Client: The target is a DUF4189 domain-containing protein from Gammaproteobacteria: MQCLPDDPQYNQSAPPRPTGEWIKTWGAIAGSNATGESGAVVGKFSESEAREAALRLCAEGAAKDCKVNLVYRNQCAAVVSSKTDSFFQGAESEEIALDLAMTNCEKLGSPCSVIYSACTDPVFRKY

The starting design is an 84-residue minibinder: NKVKRLLRKLKKLMKKKSRKEVMSIFRKMLKKLSQKEKEEFWEEFNEFMREFGVTIGMHSPKQIDVLFEIGLEILLEKIEKKKQ

Modelled complex:
Amino acid sequence: MQCLPDDPQYNQSAPPRPTGEWIKTWGAIAGSNATGESGAVVGKFSESEAREAALRLCAEGAAKDCKVNLVYRNQCAAVVSSKTDSFFQGAESEEIALDLAMTNCEKLGSPCSVIYSACTDPVFRKY
Amino acid sequence: NKVKRLLRKLKKLMKKKSRKEVMSIFRKMLKKLSQKEKEEFWEEFNEFMREFGVTIGMHSPKQIDVLFEIGLEILLEKIEKKKQ
């Protein structure tokens, strides 16, 4: 028994359907001025989720006065601090956020250092 | 809404006046606001900055005037680059 010739109509007639989508995510940074404790998160699916998660991390210790210092979405953030002040900068890239935060911190005349930087990268969510 | 009207006024000034004039007028606008009004205006102002791909967080309410000036300098720089 011999195979029939290949049917030219039996092929991929359409491109594959998308199997998921990229979801922009939220980040937040919380801190305590009284204790210096902090919490930072990325990869959250809403502003409120990011805020709540950062506050929970900040409050894990003794802090009673945790507050959200920055919330950001689909971008990067940096924290630069002097002895007396912290600067929280969100921007399109980590490099831009760091440069802006450092430049502005140093304008106040005190030595500054980088404390934190991160990005809220999109995550792929399958259907 | 008072703070949205202030932001619209600022946007018009940024298109018509020099950097120095905008900064001077903005400082006068801020001096007329209470701390609570500044904090409300900050939320609108920071949201406007996000249209240019930046945001600024607040360490302490005491910083708010410094943060406004930093934010306006960033906005003026970005608007100048868009015109070029």

Where do they meet?

Consultant: A binder loop pairs its backbone with the target strand carrying Phe88 and Gly90. The binder's fourth helix covers target Phe87 and the helical residues Leu100, Asn104 and Lys107. All structures and binding effects here are computed, not measured.

Client: Call the best design so far the reference. What does I56W+H59N+Q63N do to it?

Consultant: In the loop, Ile56 grazes the target and His59 hydrogen-bonds to target Asn33, Lys67 and Ser86; helical Gln63 also bonds to that serine. The modelled interface deteriorates sharply. No reliable pose emerges, perhaps because the shorter asparagines cannot reach or tryptophan crowds the strand.

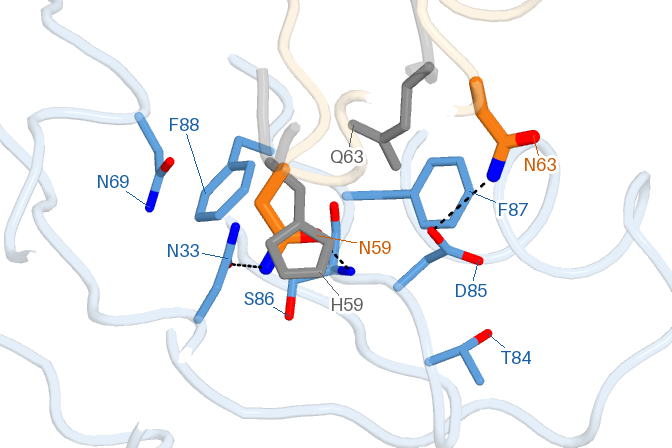
H59N+Q63N near target Asn33 and Ser86, with old side chains gray, new ones orange and target residues blue. Throughout, dashed lines are the polar contacts of just the one model drawn; the text goes by what most predictions agree on, which may be fewer bonds.

Client: And I56V+S60F?

Consultant: Both loop residues make only glancing contact, Ser60 with target Asn33. The pair is expected to reduce affinity greatly. Placement becomes uncertain; phenylalanine may be too bulky here.

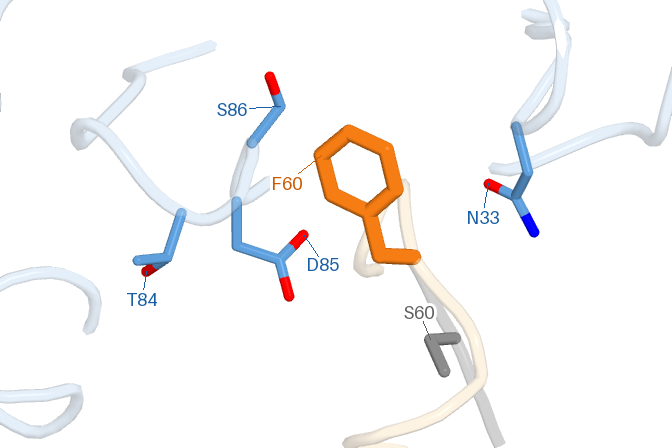
S60F beside target Asn33 and Asp85.

Client: What about F52L+I70M+E73S?

Consultant: Phe52, in the third helix, brushes target Glu92. In the fourth, Ile70 rests on target Phe87 and Asn104, and Glu73 forms a salt bridge with target Lys107. This variant is computed to be highly unfavorable. It has no dependable pose, possibly reflecting the lost charge pair.

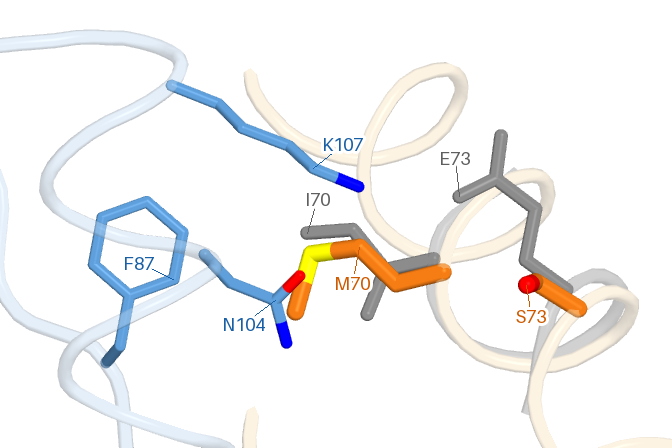
I70M+E73S with target Phe87, Asn104 and Lys107.

Client: How does G53W+G57F+Q63S fare?

Consultant: Loop Gly53 skims target Gln75, Gly57 pairs backbones with target Phe88, and Gln63 bonds to target Ser86. The modelled interface deteriorates badly. Trp53 meets target Gln75 and Gly90, but the pairing slips: Phe57 now bonds to target Ser86, and Thr55 to target Phe88. The large rings probably push the loop out of register.

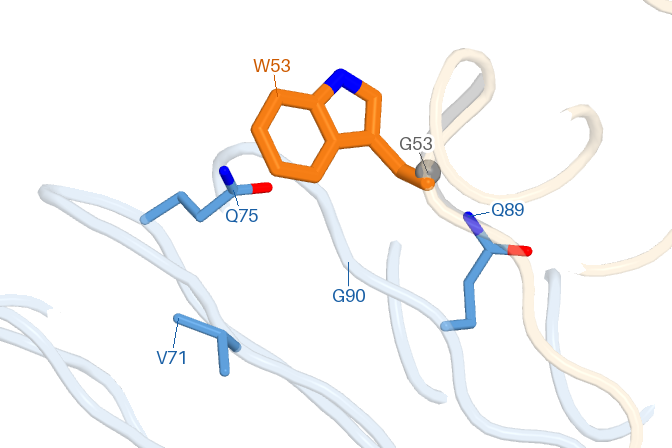
G53W near target Gln75 and Gly90, with the old binder laid onto the new pose.

Client: What happens with V66K?

Consultant: Val66, in the fourth helix, has no lasting target contact. The substitution is computed to be unfavorable. Lys66 reaches target Leu108, but the binder shifts and Met58 loses its backbone bonds to target Asn69, which may outweigh the gain.

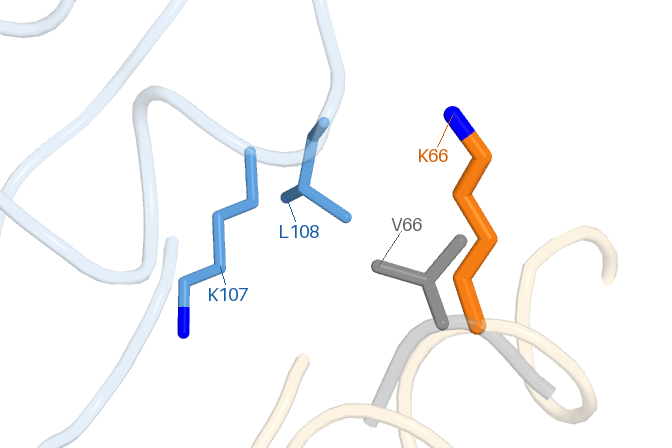
V66K beside target Lys107 and Leu108.

Client: And F52S+G57A?

Consultant: Phe52 lies lightly against target Glu92, while Gly57 pairs with target Phe88. This variant is expected to reduce affinity. Ser52 has no stable partner. Ala57 keeps the pairing and adds packing, but the pose moves and Met58's bonds to target Asn69 break. Even a methyl group may crowd this spot.

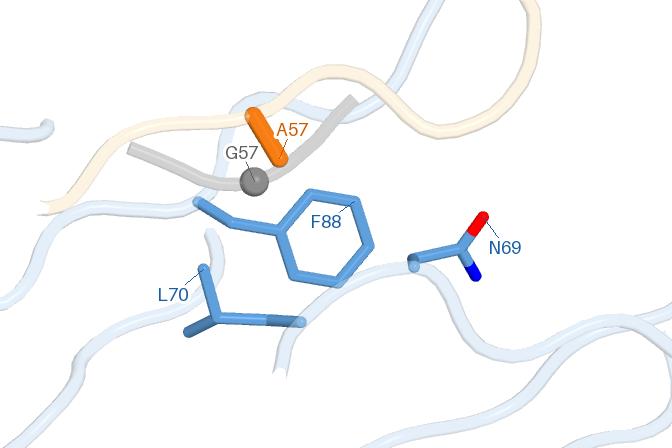
G57A among target Asn69, Leu70 and Phe88.

Client: What of V54L+T55L+I74R?

Consultant: In the loop, Val54 touches target Ala91, and Thr55 contacts target Leu70, Gln89 and Gly90. Helical Ile74 sits on target Leu100. The modelled interface deteriorates severely, leaving no trustworthy pose. Bulk at 55 or charge against the target leucine could be responsible.

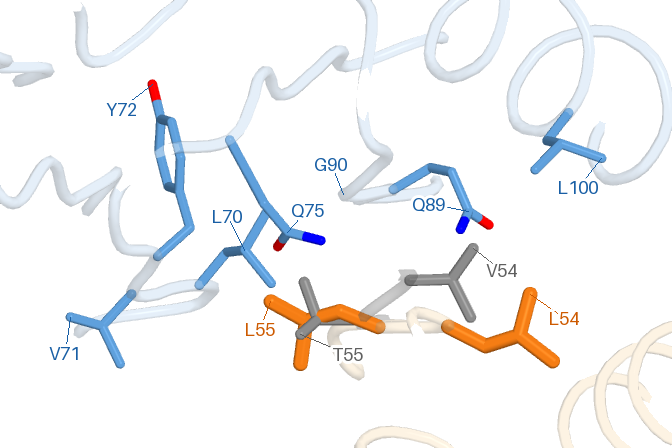
V54L+T55L near target Leu70, Gln89 and Gly90.

Client: How about F52A+E73Q?

Consultant: Phe52 grazes target Glu92, and Glu73 pairs with target Lys107. The result is computed to be very unfavorable. No clear binding mode remains, perhaps because neutral glutamine cannot form the salt bridge or alanine leaves a cavity.

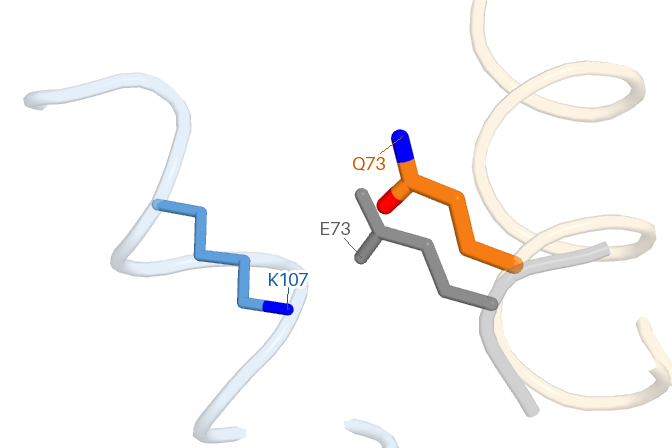
E73Q beside target Lys107.

Client: And G57R+H59L+E73R?

Consultant: The original residues engage target Phe88, Asn33 and Lys107, respectively. Together the substitutions are expected to reduce affinity drastically. The pose is unresolved; plausibly Arg57 crowds the strand, Leu59 forfeits polar bonds and Arg73 repels the target lysine.

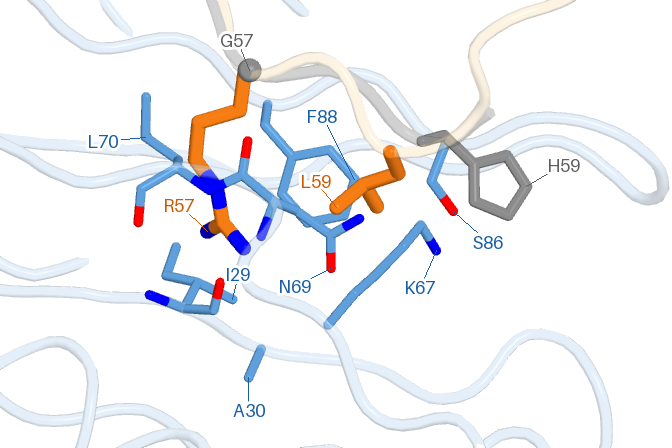
G57R+H59L near target Asn69, Ser86 and Phe88, with the variant laid onto the reference pose.

Client: What does F52L do alone?

Consultant: Phe52 has just its marginal contact with target Glu92. The modelled interface deteriorates. Leu52 makes no persistent contact, so the contacts explain little. The ring might support the binder's own shape.

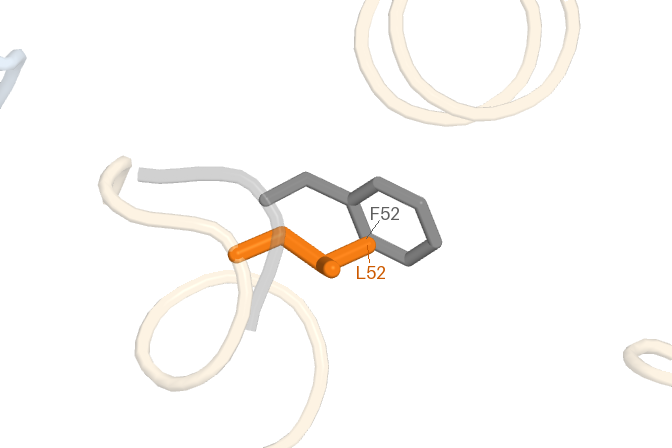
F52L, with no target residue close enough to draw.

Client: And H59S+L67I?

Consultant: Besides its hydrogen bonds, His59 lies against target Asp85, Ser86 and Phe88; helical Leu67 covers target Phe87. The pair is computed to be unfavorable. Ile67 keeps that contact and Ser59 bonds to target Ser86, but packing at 59 shrinks and Met58 loses its bonds to target Asn69. Either loss could matter.

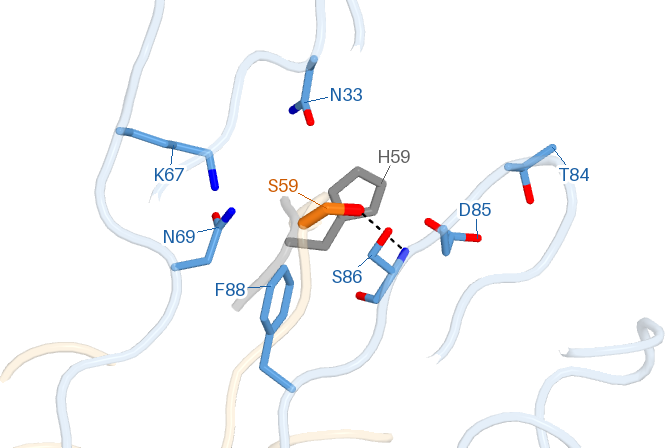
H59S among target Asn33, Asp85, Ser86 and Phe88.

Client: What comes of L67V+E73R?

Consultant: Leu67 meets target Phe87, and Glu73 attracts target Lys107. The modelled interface deteriorates greatly. The binder finds no convincing position, consistent with thinner packing and repulsion between positive charges.

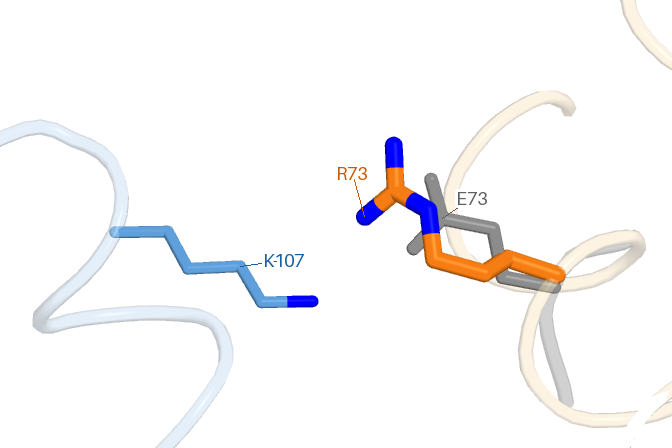
E73R beside target Lys107, with the variant laid onto the reference pose.

Client: How about K32S+R50W?

Consultant: Lys32, in the second helix, has no regular target partner; Arg50, in the third, hydrogen-bonds to the backbone of target Val71. This variant is expected to enhance affinity and becomes the reference. Trp50 lies against target Trp26 and Arg73, while Ser32 stays unengaged. Aromatic packing is the likely gain, though neither substitution is tested alone.

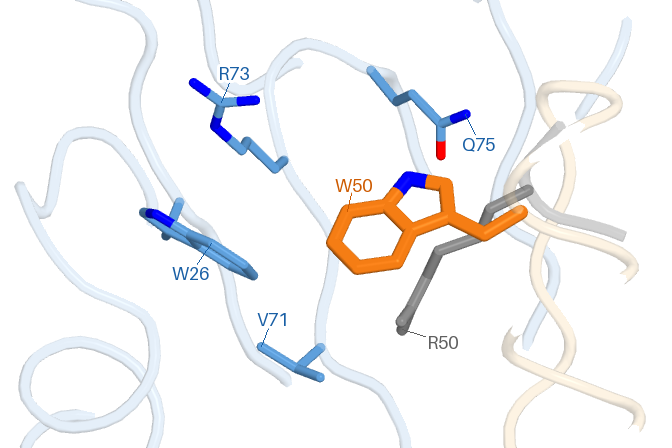
R50W with target Trp26, Val71 and Arg73.

Client: And Q63I+I70V+E73L?

Consultant: These fourth-helix positions contact target Ser86, Phe87 and Lys107, respectively. The combination is computed to be strongly unfavorable. No credible pose results, possibly because a hydrogen bond, some packing and the salt bridge disappear together.

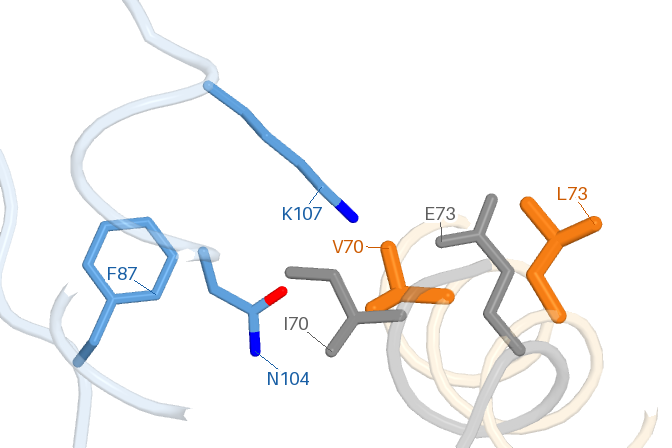
I70V+E73L near target Phe87, Asn104 and Lys107.

Client: What about G53A+G57R?

Consultant: In the reference, these glycines bond through their backbones to target Gln75 and Phe88, respectively. Replacing both is expected to reduce affinity sharply. The binder cannot be placed with confidence; the loop may need glycine's small size or flexibility.

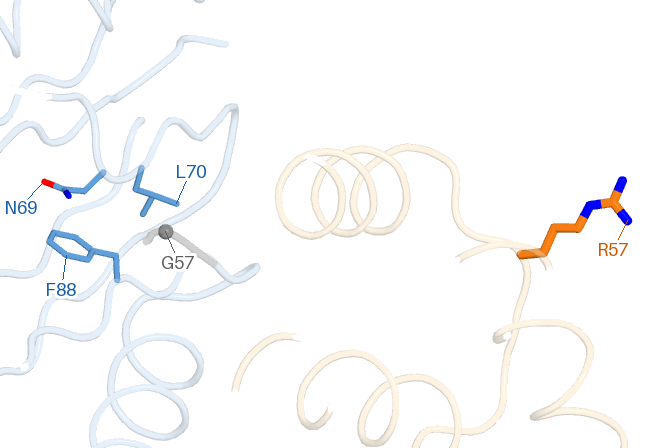
G57R near target Asn69, Leu70 and Phe88, with the variant laid onto the reference pose.

Client: How does H59Q fare?

Consultant: His59 contacts target Asn33, Lys67, Asp85, Ser86 and Phe88. The modelled interface improves, and this variant becomes the reference. Gln59 retains the backbone bond to target Asn33, packing on Asp85 and Ser86, and the bond to that serine's backbone. No added contact explains the gain, but glutamine may combine polarity and reach better than the other residues tried.

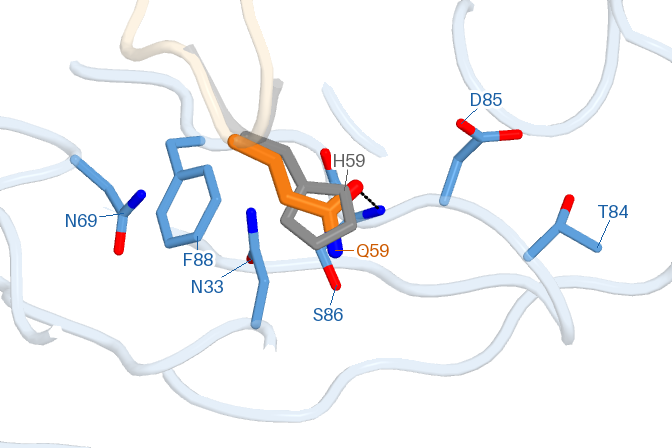
H59Q among target Asn33, Asp85 and Ser86.

Client: And V54L+T55S+I74T?

Consultant: Val54 touches target Ala91, Thr55 bonds to target Gln89 and Gly90, and Ile74 covers target Leu100. The variant is computed to be favorable and is carried forward. Those contacts persist, while Ser55 adds a hydrogen bond to target Gln75, Thr74 one to target Asn104, and Lys78 a salt bridge to target Glu92. Gly53 and Gln63 lose their bonds to target Gln75 and Ser86. Since V54L also appears in V54L+T55L+I74R, the contrast lies at 55 and 74, where small hydroxyl side chains seem to suit the polar neighbors.

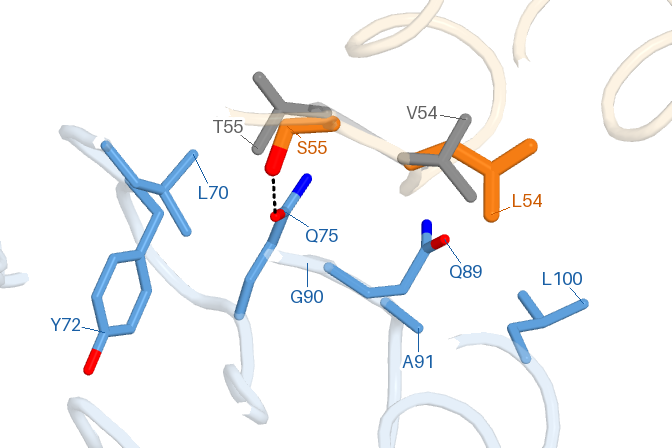
V54L+T55S near target Gln75, Gly90 and Ala91.

Client: Which design is best overall?

Consultant: The one carrying K32S+R50W+V54L+T55S+H59Q+I74T, whose confidently modelled interface improves greatly on the start: NKVKRLLRKLKKLMKKKSRKEVMSIFRKMLKSLSQKEKEEFWEEFNEFMWEFGLSIGMQSPKQIDVLFEIGLETLLEKIEKKKQ

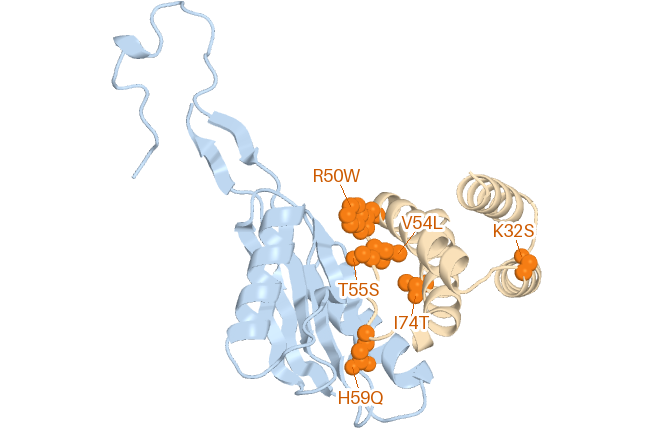
The final complex, with the target pale blue, the binder pale orange and substituted side chains as orange spheres.

Client: So what does this target want from a binder?

Consultant: The predictions favor a loop spanning binder positions 53 to 59 whose backbone bonds to target Glu92, Gly90, Phe88 and Asn69. That loop does best with glycines at 53 and 57, a small polar residue at 55 and glutamine at 59.

Around it, they favor Trp50 against target Trp26, hydrophobic Leu54 on target Ala91, and Ile56, Leu67 and Ile70 around target Phe87. Thr74 suits the boundary between target Leu100 and Asn104, while Glu73 and Lys78 complement target Lys107 and Glu92.

They disfavor enlarging the loop glycines, replacing Phe52, putting lysine at 66 and removing the negative charge at 73. The evidence on the glycines and Glu73 comes only from combined substitutions, so those lessons are less certain.